# Design review: a minibinder against a bacterial Rieske domain-containing protein

The starting design was a helical minibinder of 79 residues, set against the strands and loops of a bacterial Rieske domain-containing protein. All structures and binding effects described here were computed, not measured.

Target sequence: MKLHILFVISLFLMSGSCGKQNTHPVPYVPFNQSIDLNLPSYYALSGVGGFAYVIGGSRGIIVYRRSIDEFIAFDRHSPADPNAACDKPLYPDADNFLILKDSCSGATFSLYDGSPISGSQYGLMQYACNFNGNNIVTIYN

Starting binder: QVSPVFIRIFLIFMLKNGGKKFKPKPGEAPEEIMKRFAKTKEGEKFLKYLKEQIEENKNDGKKHKEFKDALKEFKKYMQ

The predicted pose of the binder on its target:
Amino acid sequence: MKLHILFVISLFLMSGSCGKQNTHPVPYVPFNQSIDLNLPSYYALSGVGGFAYVIGGSRGIIVYRRSIDEFIAFDRHSPADPNAACDKPLYPDADNFLILKDSCSGATFSLYDGSPISGSQYGLMQYACNFNGNNIVTIYN
Amino acid sequence: QVSPVFIRIFLIFMLKNGGKKFKPKPGEAPEEIMKRFAKTKEGEKFLKYLKEQIEENKNDGKKHKEFKDALKEFKKYMQ
């Protein structure tokens, strides 16, 4: 009779001991799409050092070609703006090579590896990239 | 291939020191960009900065190693 009540209370206490899972301020949004570098929207990615935008994720995705065989991709949702209060997502700073900028907070990030430069304790939300060696880049999380 | 830690050190330097804006040329890969930067007066200032940071951080094992590795990498671009 009272044994079932004690068992239920024990299960409730065990459930209440879950740790916090708040490790990154940018929300996770499932994404898995391939892009074709032969399409006009992605022509800049045909050259090393180029970047392009991809619709998806929390506030859009920026893809950068680091070398002939290597792409890197980040969510344009600024970790310094977790509630997306700023009207503009992260964008490349016209004045500073490889800087992504949060126009509202002034936080800056490296487009090369997603690390925070100034104004944020967190780096960018990153997506995996798989390049087929020709014209197809698959971006996913 | 340019090290991500080196790029971060470079970007911090450029933002902090109020140096002239340094923009890539169309189609310029990161290594080409660093080689061109290394030939500027700003590149000479960055070399001096790296040497100063190595000494200033000699008691911080992680930062000391990062600046030493960055100096080694930057010397490759200066040739």

On the binder's helix 1, Pro4, Ile7, Arg8 and Leu11 covered a largely nonpolar target patch around Leu98, Ile99, Tyr112 and Ile117. Binder Phe10, Pro24, Ile33 and Met34 gathered around target Phe97. Binder Ala29 met target Val48, while binder Pro30 and a backbone hydrogen bond from Val2 engaged target Tyr112.

## Helix 1 and its flanking loops

Step 1 was p.Pro4Asp + p.Ile7Leu + p.Arg8Tyr + p.Gly27Ile. The original helix residues touched target Leu98, Tyr112, Asp113 and Ile117, and Gly27 grazed target Val48. According to the prediction, these changes made the binder far worse at holding the target. No reliable pose emerged. Repulsion between the new aspartate and target Asp113 may have contributed.

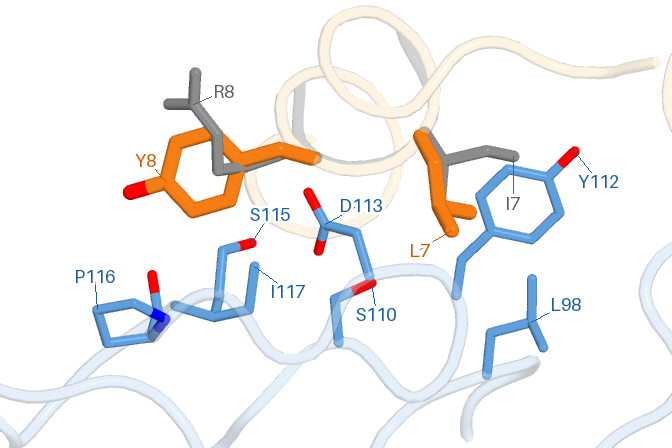
Binder p.Ile7Leu + p.Arg8Tyr overlaid on the earlier pose near target Leu98, Tyr112 and Ile117, with old side chains gray, new ones orange and target residues blue. Here and below, any dashes link polar atoms that lie close in one sampled model; the discussion ignores those that don't recur across predictions.

Step 2, p.Ser3Trp + p.Lys21Tyr + p.Phe22Met + p.Ala29Asp, altered loop residues whose only firm contact was Ala29 against target Val48. Following these changes, the complex showed impaired predicted binding. Trp3 lay against target Tyr112, which lost its contacts with binder Val2 and Pro30. That disturbance, or the charge of Asp29 beside nonpolar target Val48, could explain the loss.

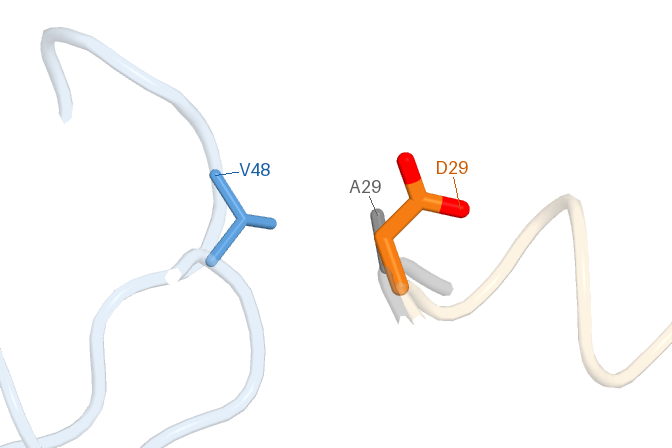
Binder p.Ala29Asp beside target Val48.

Step 3 was p.Arg8Lys + p.Leu11Val + p.Ile33Val. Leu11 had nestled among target Leu98, Ile99, Ser110 and Ile117, with Arg8 on target Ile117 and Ile33 on target Phe97. Think of this set as a predicted downgrade to binding. Lys8 and Val33 kept their partners, but Val11 lost target Leu98 and Ser110, suggesting that it was too short.

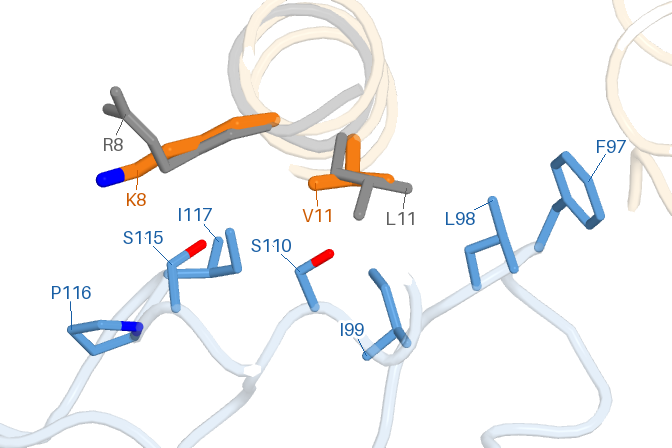
Binder p.Arg8Lys + p.Leu11Val near target Leu98, Ile99, Ser110 and Ile117.

Step 4, p.Ile7Met + p.Arg8His + p.Leu11Tyr + p.Pro24Trp, changed the same helix face and a proline resting on target Phe97. Here's my read on the prediction: a large loss in affinity. Tyr11 hydrogen-bonded to target Ser110 and the Leu98 backbone, and Trp24 spread over target Asn96, Phe97 and Leu98. However, binder Phe10 and Ile33 left target Phe97, so the larger rings may have displaced useful packing.

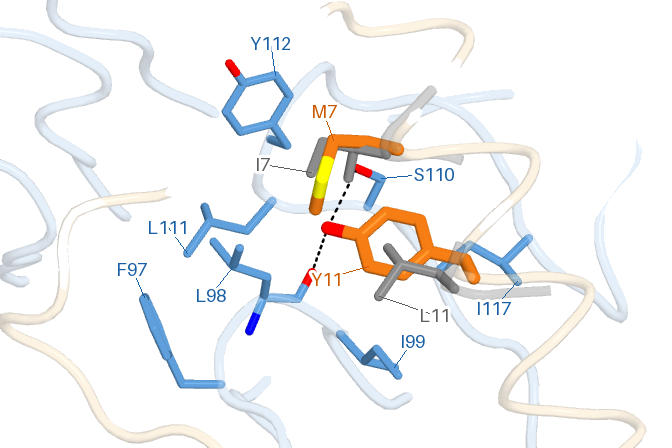
Binder p.Ile7Met + p.Leu11Tyr near target Leu98, Ser110 and Tyr112.

Step 5 was p.Gln1Met + p.Ile7Leu + p.Leu11Phe. Gln1 had only brushed the target, whereas Ile7 and Leu11 shared target Leu98. The prediction made this binder much worse at holding the target, with no dependable placement. Phenylalanine was possibly too bulky for position 11.

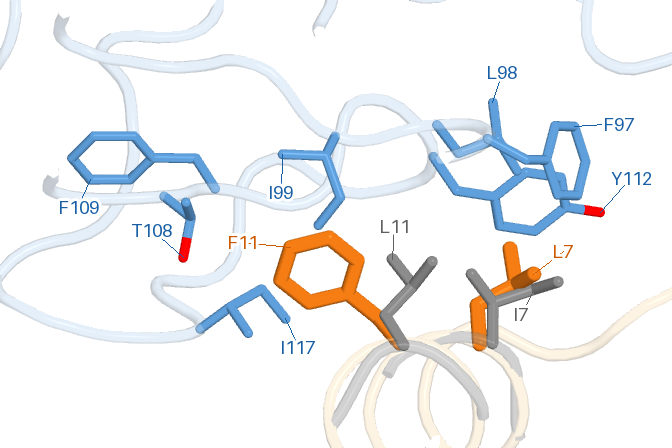
Binder p.Ile7Leu + p.Leu11Phe overlaid on the earlier pose near target Leu98, Ile99 and Tyr112.

Step 6, p.Gln1Asn + p.Arg8Glu + p.Gly27Leu, replaced the arginine on target Ile117 and lightly engaged loop residues. Afterward, the modelled complex showed severely impaired binding and no settled pose. Either the charge reversal or the loss of glycine's backbone freedom could have been responsible.

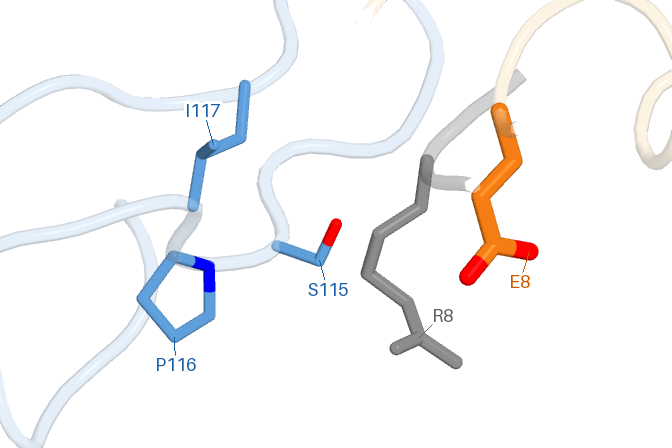
Binder p.Arg8Glu near target Ser115, Pro116 and Ile117.

Step 7 was p.Val2Ile + p.Arg8Tyr + p.Ile12Met + p.Leu15Ala. Val2 had hydrogen-bonded to target Tyr112, and the others lay on or near target Ile117. This amounted to a steep downgrade in predicted binding. The hydrogen bond survived, and Tyr8 and Met12 both met target Ile117, although binder Pro30 left target Tyr112. The contacts did not explain so large a loss.

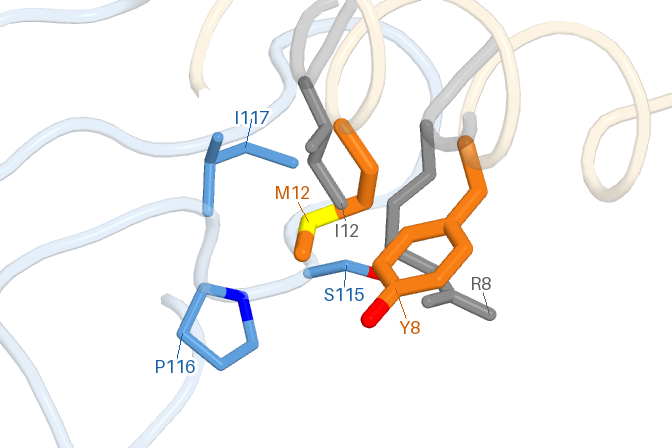
Binder p.Arg8Tyr + p.Ile12Met near target Ser115, Pro116 and Ile117.

## Helix 2 and the connecting loop

Step 8 was p.Gln1Ser + p.Leu15Val + p.Pro30Phe. Pro30 had rested on target Tyr112, while Gln1 and Leu15 made only glancing contacts. My read on the model: a large gain in affinity. Phe30 reached target Leu98 as well as Tyr112, Val15 met target Ile99, and Ser1 had no stable partner. The pose shifted, releasing binder Val2 and Pro4 and bringing Lys23, Pro24 and Pro26 against target Asp95, Asn96 and Phe51, respectively. Better seating of this loop may have helped. All three changes entered the baseline.

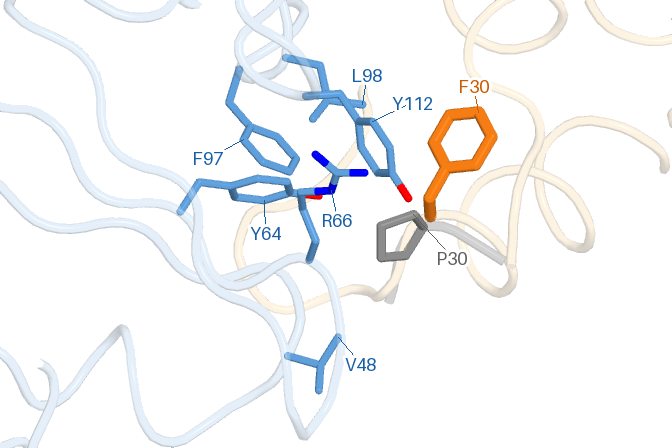
Binder p.Pro30Phe near target Phe97, Leu98 and Tyr112.

Step 9 was p.Leu11Glu + p.Lys23Arg + p.Lys25Leu. Leu11 had contacted target Leu98, Ser110 and Ile117, Lys23 formed a salt bridge with target Asp95, and Lys25 skimmed target Phe97. According to the prediction, the binder became far worse at holding the target. It could not be placed reliably, plausibly because burying a carboxylate among nonpolar side chains is costly.

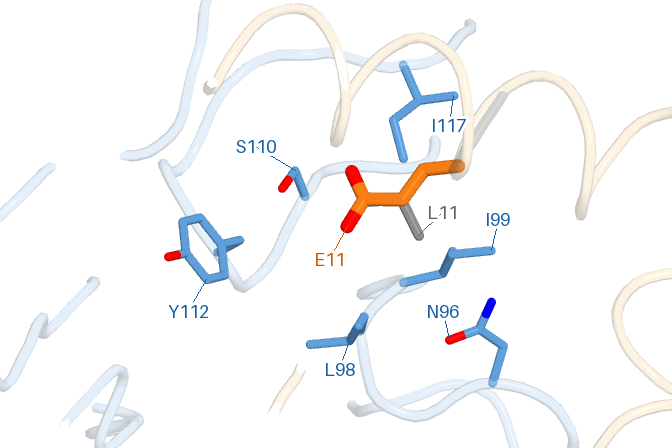
Binder p.Leu11Glu overlaid on the earlier pose near target Leu98, Ile99 and Ile117.

Step 10 was p.Ile7Met + p.Gln53Glu + p.Phe67Ala. Only Ile7 had a steady partner, target Tyr112. Following these changes, predicted binding was greatly impaired. Met7 added target Leu98, but the pose moved and binder Lys23 lost its salt bridge. Removing the phenylalanine from helix 4 might have disturbed the binder's own fold.

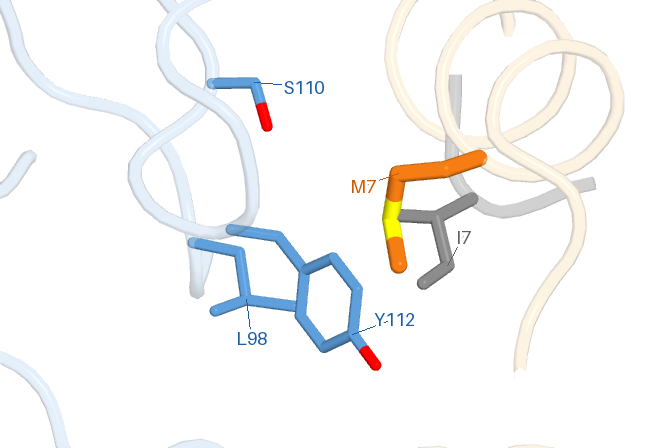
Binder p.Ile7Met near target Leu98, Ser110 and Tyr112.

Step 11 was p.Met14Tyr + p.Gly19Ile + p.Pro26Ile + p.Phe30Pro. Met14 had grazed target Asn96, Gly19 had no steady partner, Pro26 touched target Phe51 and Phe97, and Phe30 touched target Leu98 and Tyr112. Think of this combination as a predicted upgrade to binding. Tyr14 covered target Asn96 and Ile99, Ile26 kept the aromatic partners, and Ile19 stayed free. Restored Pro30 retained target Tyr112, and the contacts of binder Val2 and Pro4 returned. Broader coverage by helix 1 may explain the gain. This became the baseline.

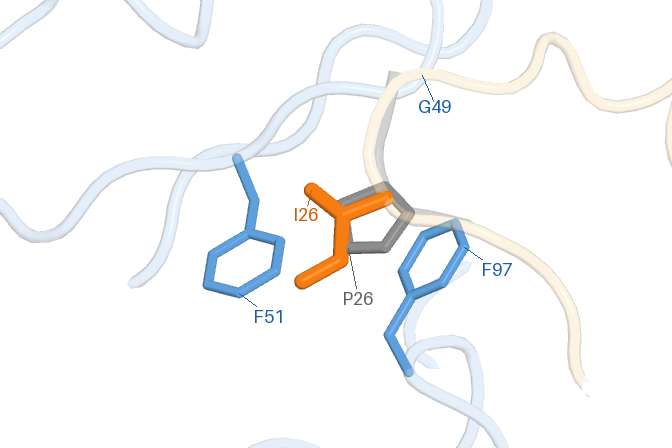
Binder p.Pro26Ile near target Gly49, Phe51 and Phe97.

## Around target Asp95 and Phe97

Step 12 was p.Lys20Arg + p.Lys25Tyr + p.Ile33Asn. Lys20 had formed a salt bridge with target Asp95, while Ile33 pressed on target Phe97 and Lys25 brushed it. Here's my read: a large drop in expected affinity. Arg20 lost the bridge, Tyr25 remained peripheral, and Asn33 disengaged, probably because a polar amide suited the aromatic surface poorly. A backbone hydrogen bond between binder Gly27 and target Gly49 also disappeared.

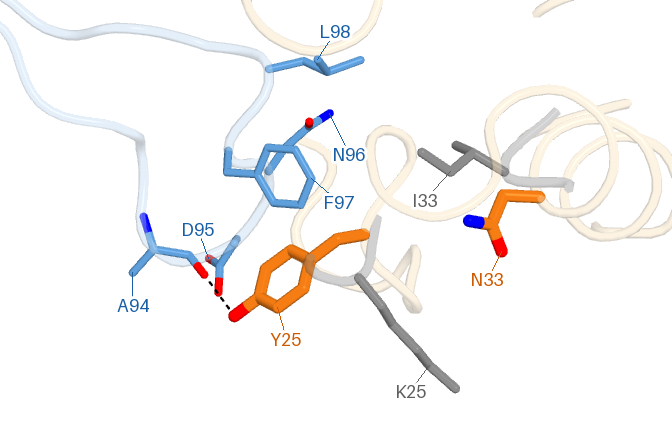
Binder p.Lys25Tyr + p.Ile33Asn near target Asp95, Asn96 and Phe97.

Step 13 was p.Ile7Tyr + p.Lys20Glu + p.Lys23Arg. Ile7 had touched target Tyr112, and both lysines paired with target Asp95. In the prediction, these changes left the binder worse at holding the target. Tyr7 added target Leu98 and Arg23 kept its bridge, but binder Ile33 left target Phe97. Glu20 sat close to target Asp95, where like charges probably repelled.

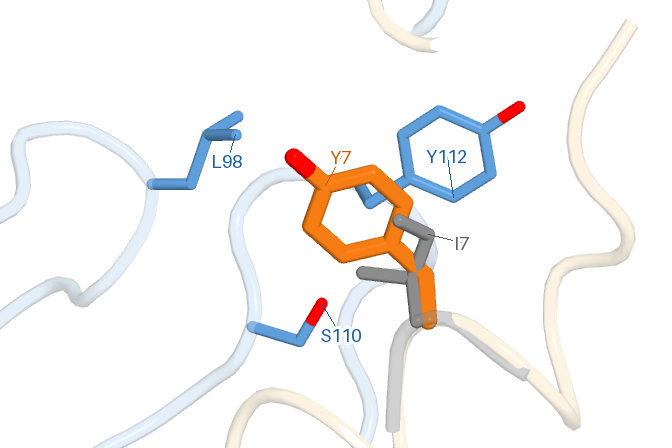
Binder p.Ile7Tyr near target Leu98, Ser110 and Tyr112.

## The prolines and the nonpolar face

Step 14 was p.Pro4Leu + p.Leu11Ile + p.Pro30Leu. Both prolines had bordered target Tyr112, and Leu11 spanned target Leu98, Ile99, Ser110 and Ile117. Following these changes, the complex showed sharply impaired computed binding and no trustworthy pose. Every replacement was nonpolar, which points to side-chain shape or backbone geometry.

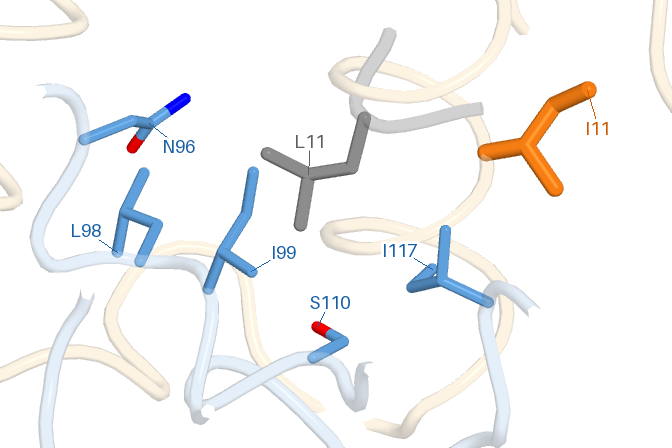
Binder p.Leu11Ile overlaid on the earlier pose near target Leu98, Ile99, Ser110 and Ile117.

Step 15 was p.Pro4Ser + p.Pro24Ala + p.Glu28Asp + p.Pro30Leu. Besides the prolines at target Tyr112, it replaced Pro24, which lay on target Asn96 and Phe97, and the loosely engaged Glu28. Think of it as a major downgrade to predicted binding. The pose was again unresolved, perhaps because the prolines had held the helix starts and loop in shape.

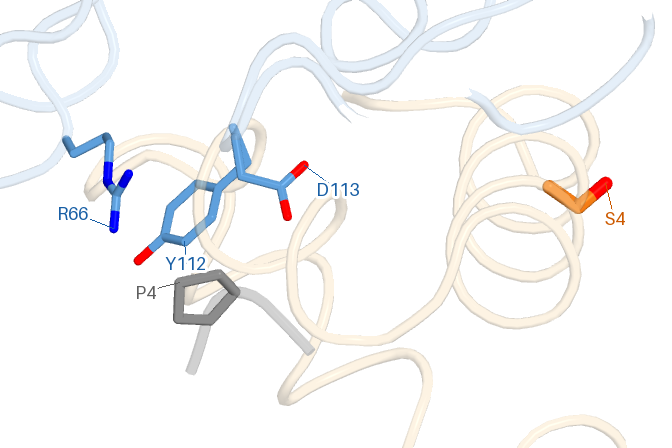
Binder p.Pro4Ser overlaid on the earlier pose near target Arg66, Tyr112 and Asp113.

Step 16 was p.Ile7Met + p.Tyr14Gln + p.Ile26Leu + p.His64Tyr. Ile7 had touched target Tyr112, Tyr14 target Asn96 and Ile99, and Ile26 target Phe51 and Phe97, while His64 had no steady partner. My read on the prediction: probably no real difference. Leu26 kept its contacts, Met7 added target Leu98, and Gln14 largely withdrew. Binder Lys20 and Ile33 lost their partners, but Ile19 settled onto target Asp93, Asp95 and Ile99, possibly compensating. The baseline stayed.

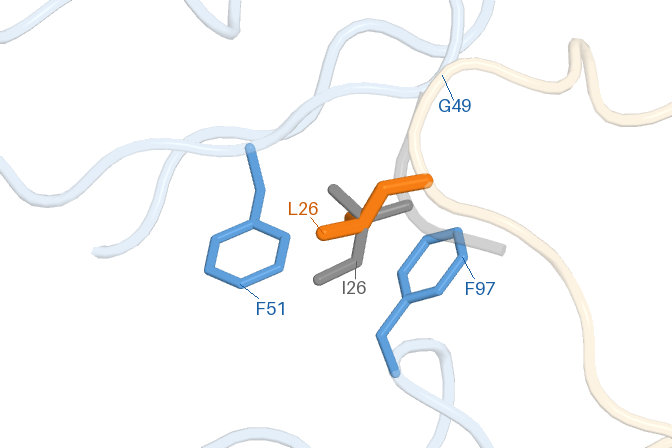
Binder p.Ile26Leu near target Gly49, Phe51 and Phe97.

Step 17 was p.Arg8Glu + p.Leu11Phe + p.Lys23Arg + p.Pro24Leu. Arg8 had skirted the patch that Leu11 filled, while Lys23 and Pro24 lined target Asp95 to Phe97. According to the prediction, the binder became far worse at holding the target. It adopted a different pose, with Glu8 on target Ser67 and Phe11 on target Gly49, Phe97 and Leu98. The ring may not have fitted leucine's site.

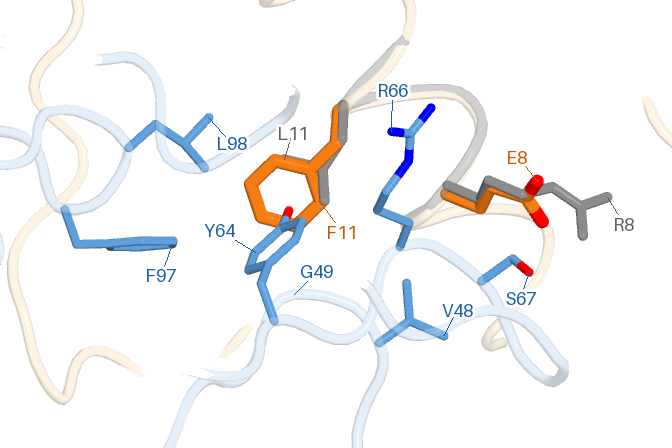
Binder p.Arg8Glu + p.Leu11Phe near target Gly49, Ser67, Phe97 and Leu98, with the old binder overlaid on the new pose.

## The whole interface

The best design came from step 11 and was predicted to bind far better than the start. It carried p.Gln1Ser + p.Met14Tyr + p.Leu15Val + p.Gly19Ile + p.Pro26Ile.

Final binder: SVSPVFIRIFLIFYVKNGIKKFKPKIGEAPEEIMKRFAKTKEGEKFLKYLKEQIEENKNDGKKHKEFKDALKEFKKYMQ

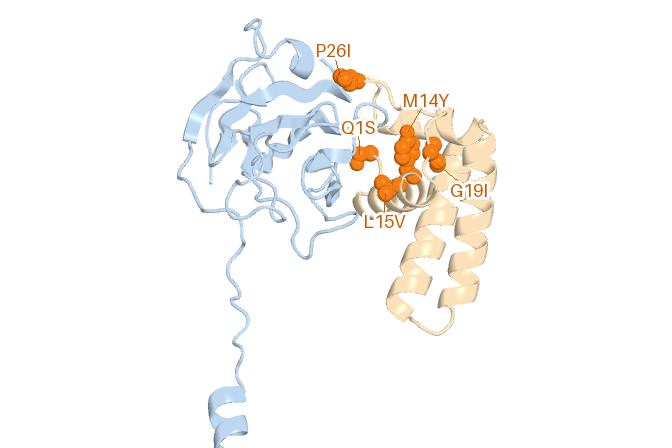
The final complex, with the target pale blue, the binder pale orange and side chains that differ from the start as orange spheres.

Because changes always came in groups, preferences at single positions remain inferences. The predictions favored leucine at binder position 11, against target Leu98, Ile99, Ser110 and Ile117. Every set with a beta-branched, aromatic or acidic replacement there did worse. They also favored binder Pro4 near target Tyr112, Pro24 and a nonpolar Ile33 around target Phe97, and Gly27 beside the target's Gly49 backbone. Near target Asp95 they favored lysines at binder positions 20 and 23, although the Lys20 bridge was once lost without net cost.

There was more latitude at binder position 26 (proline, isoleucine or leucine), 30 (proline or phenylalanine), 14 (tyrosine or glutamine) and 7 (isoleucine or methionine). The predictions disfavored sets that replaced Arg8 or put acidic side chains at binder positions 4, 11, 20 or 29. Overall, they favored closely fitted nonpolar packing with positive charge beside target Asp95, and extra contacts from bulkier residues did not reliably help.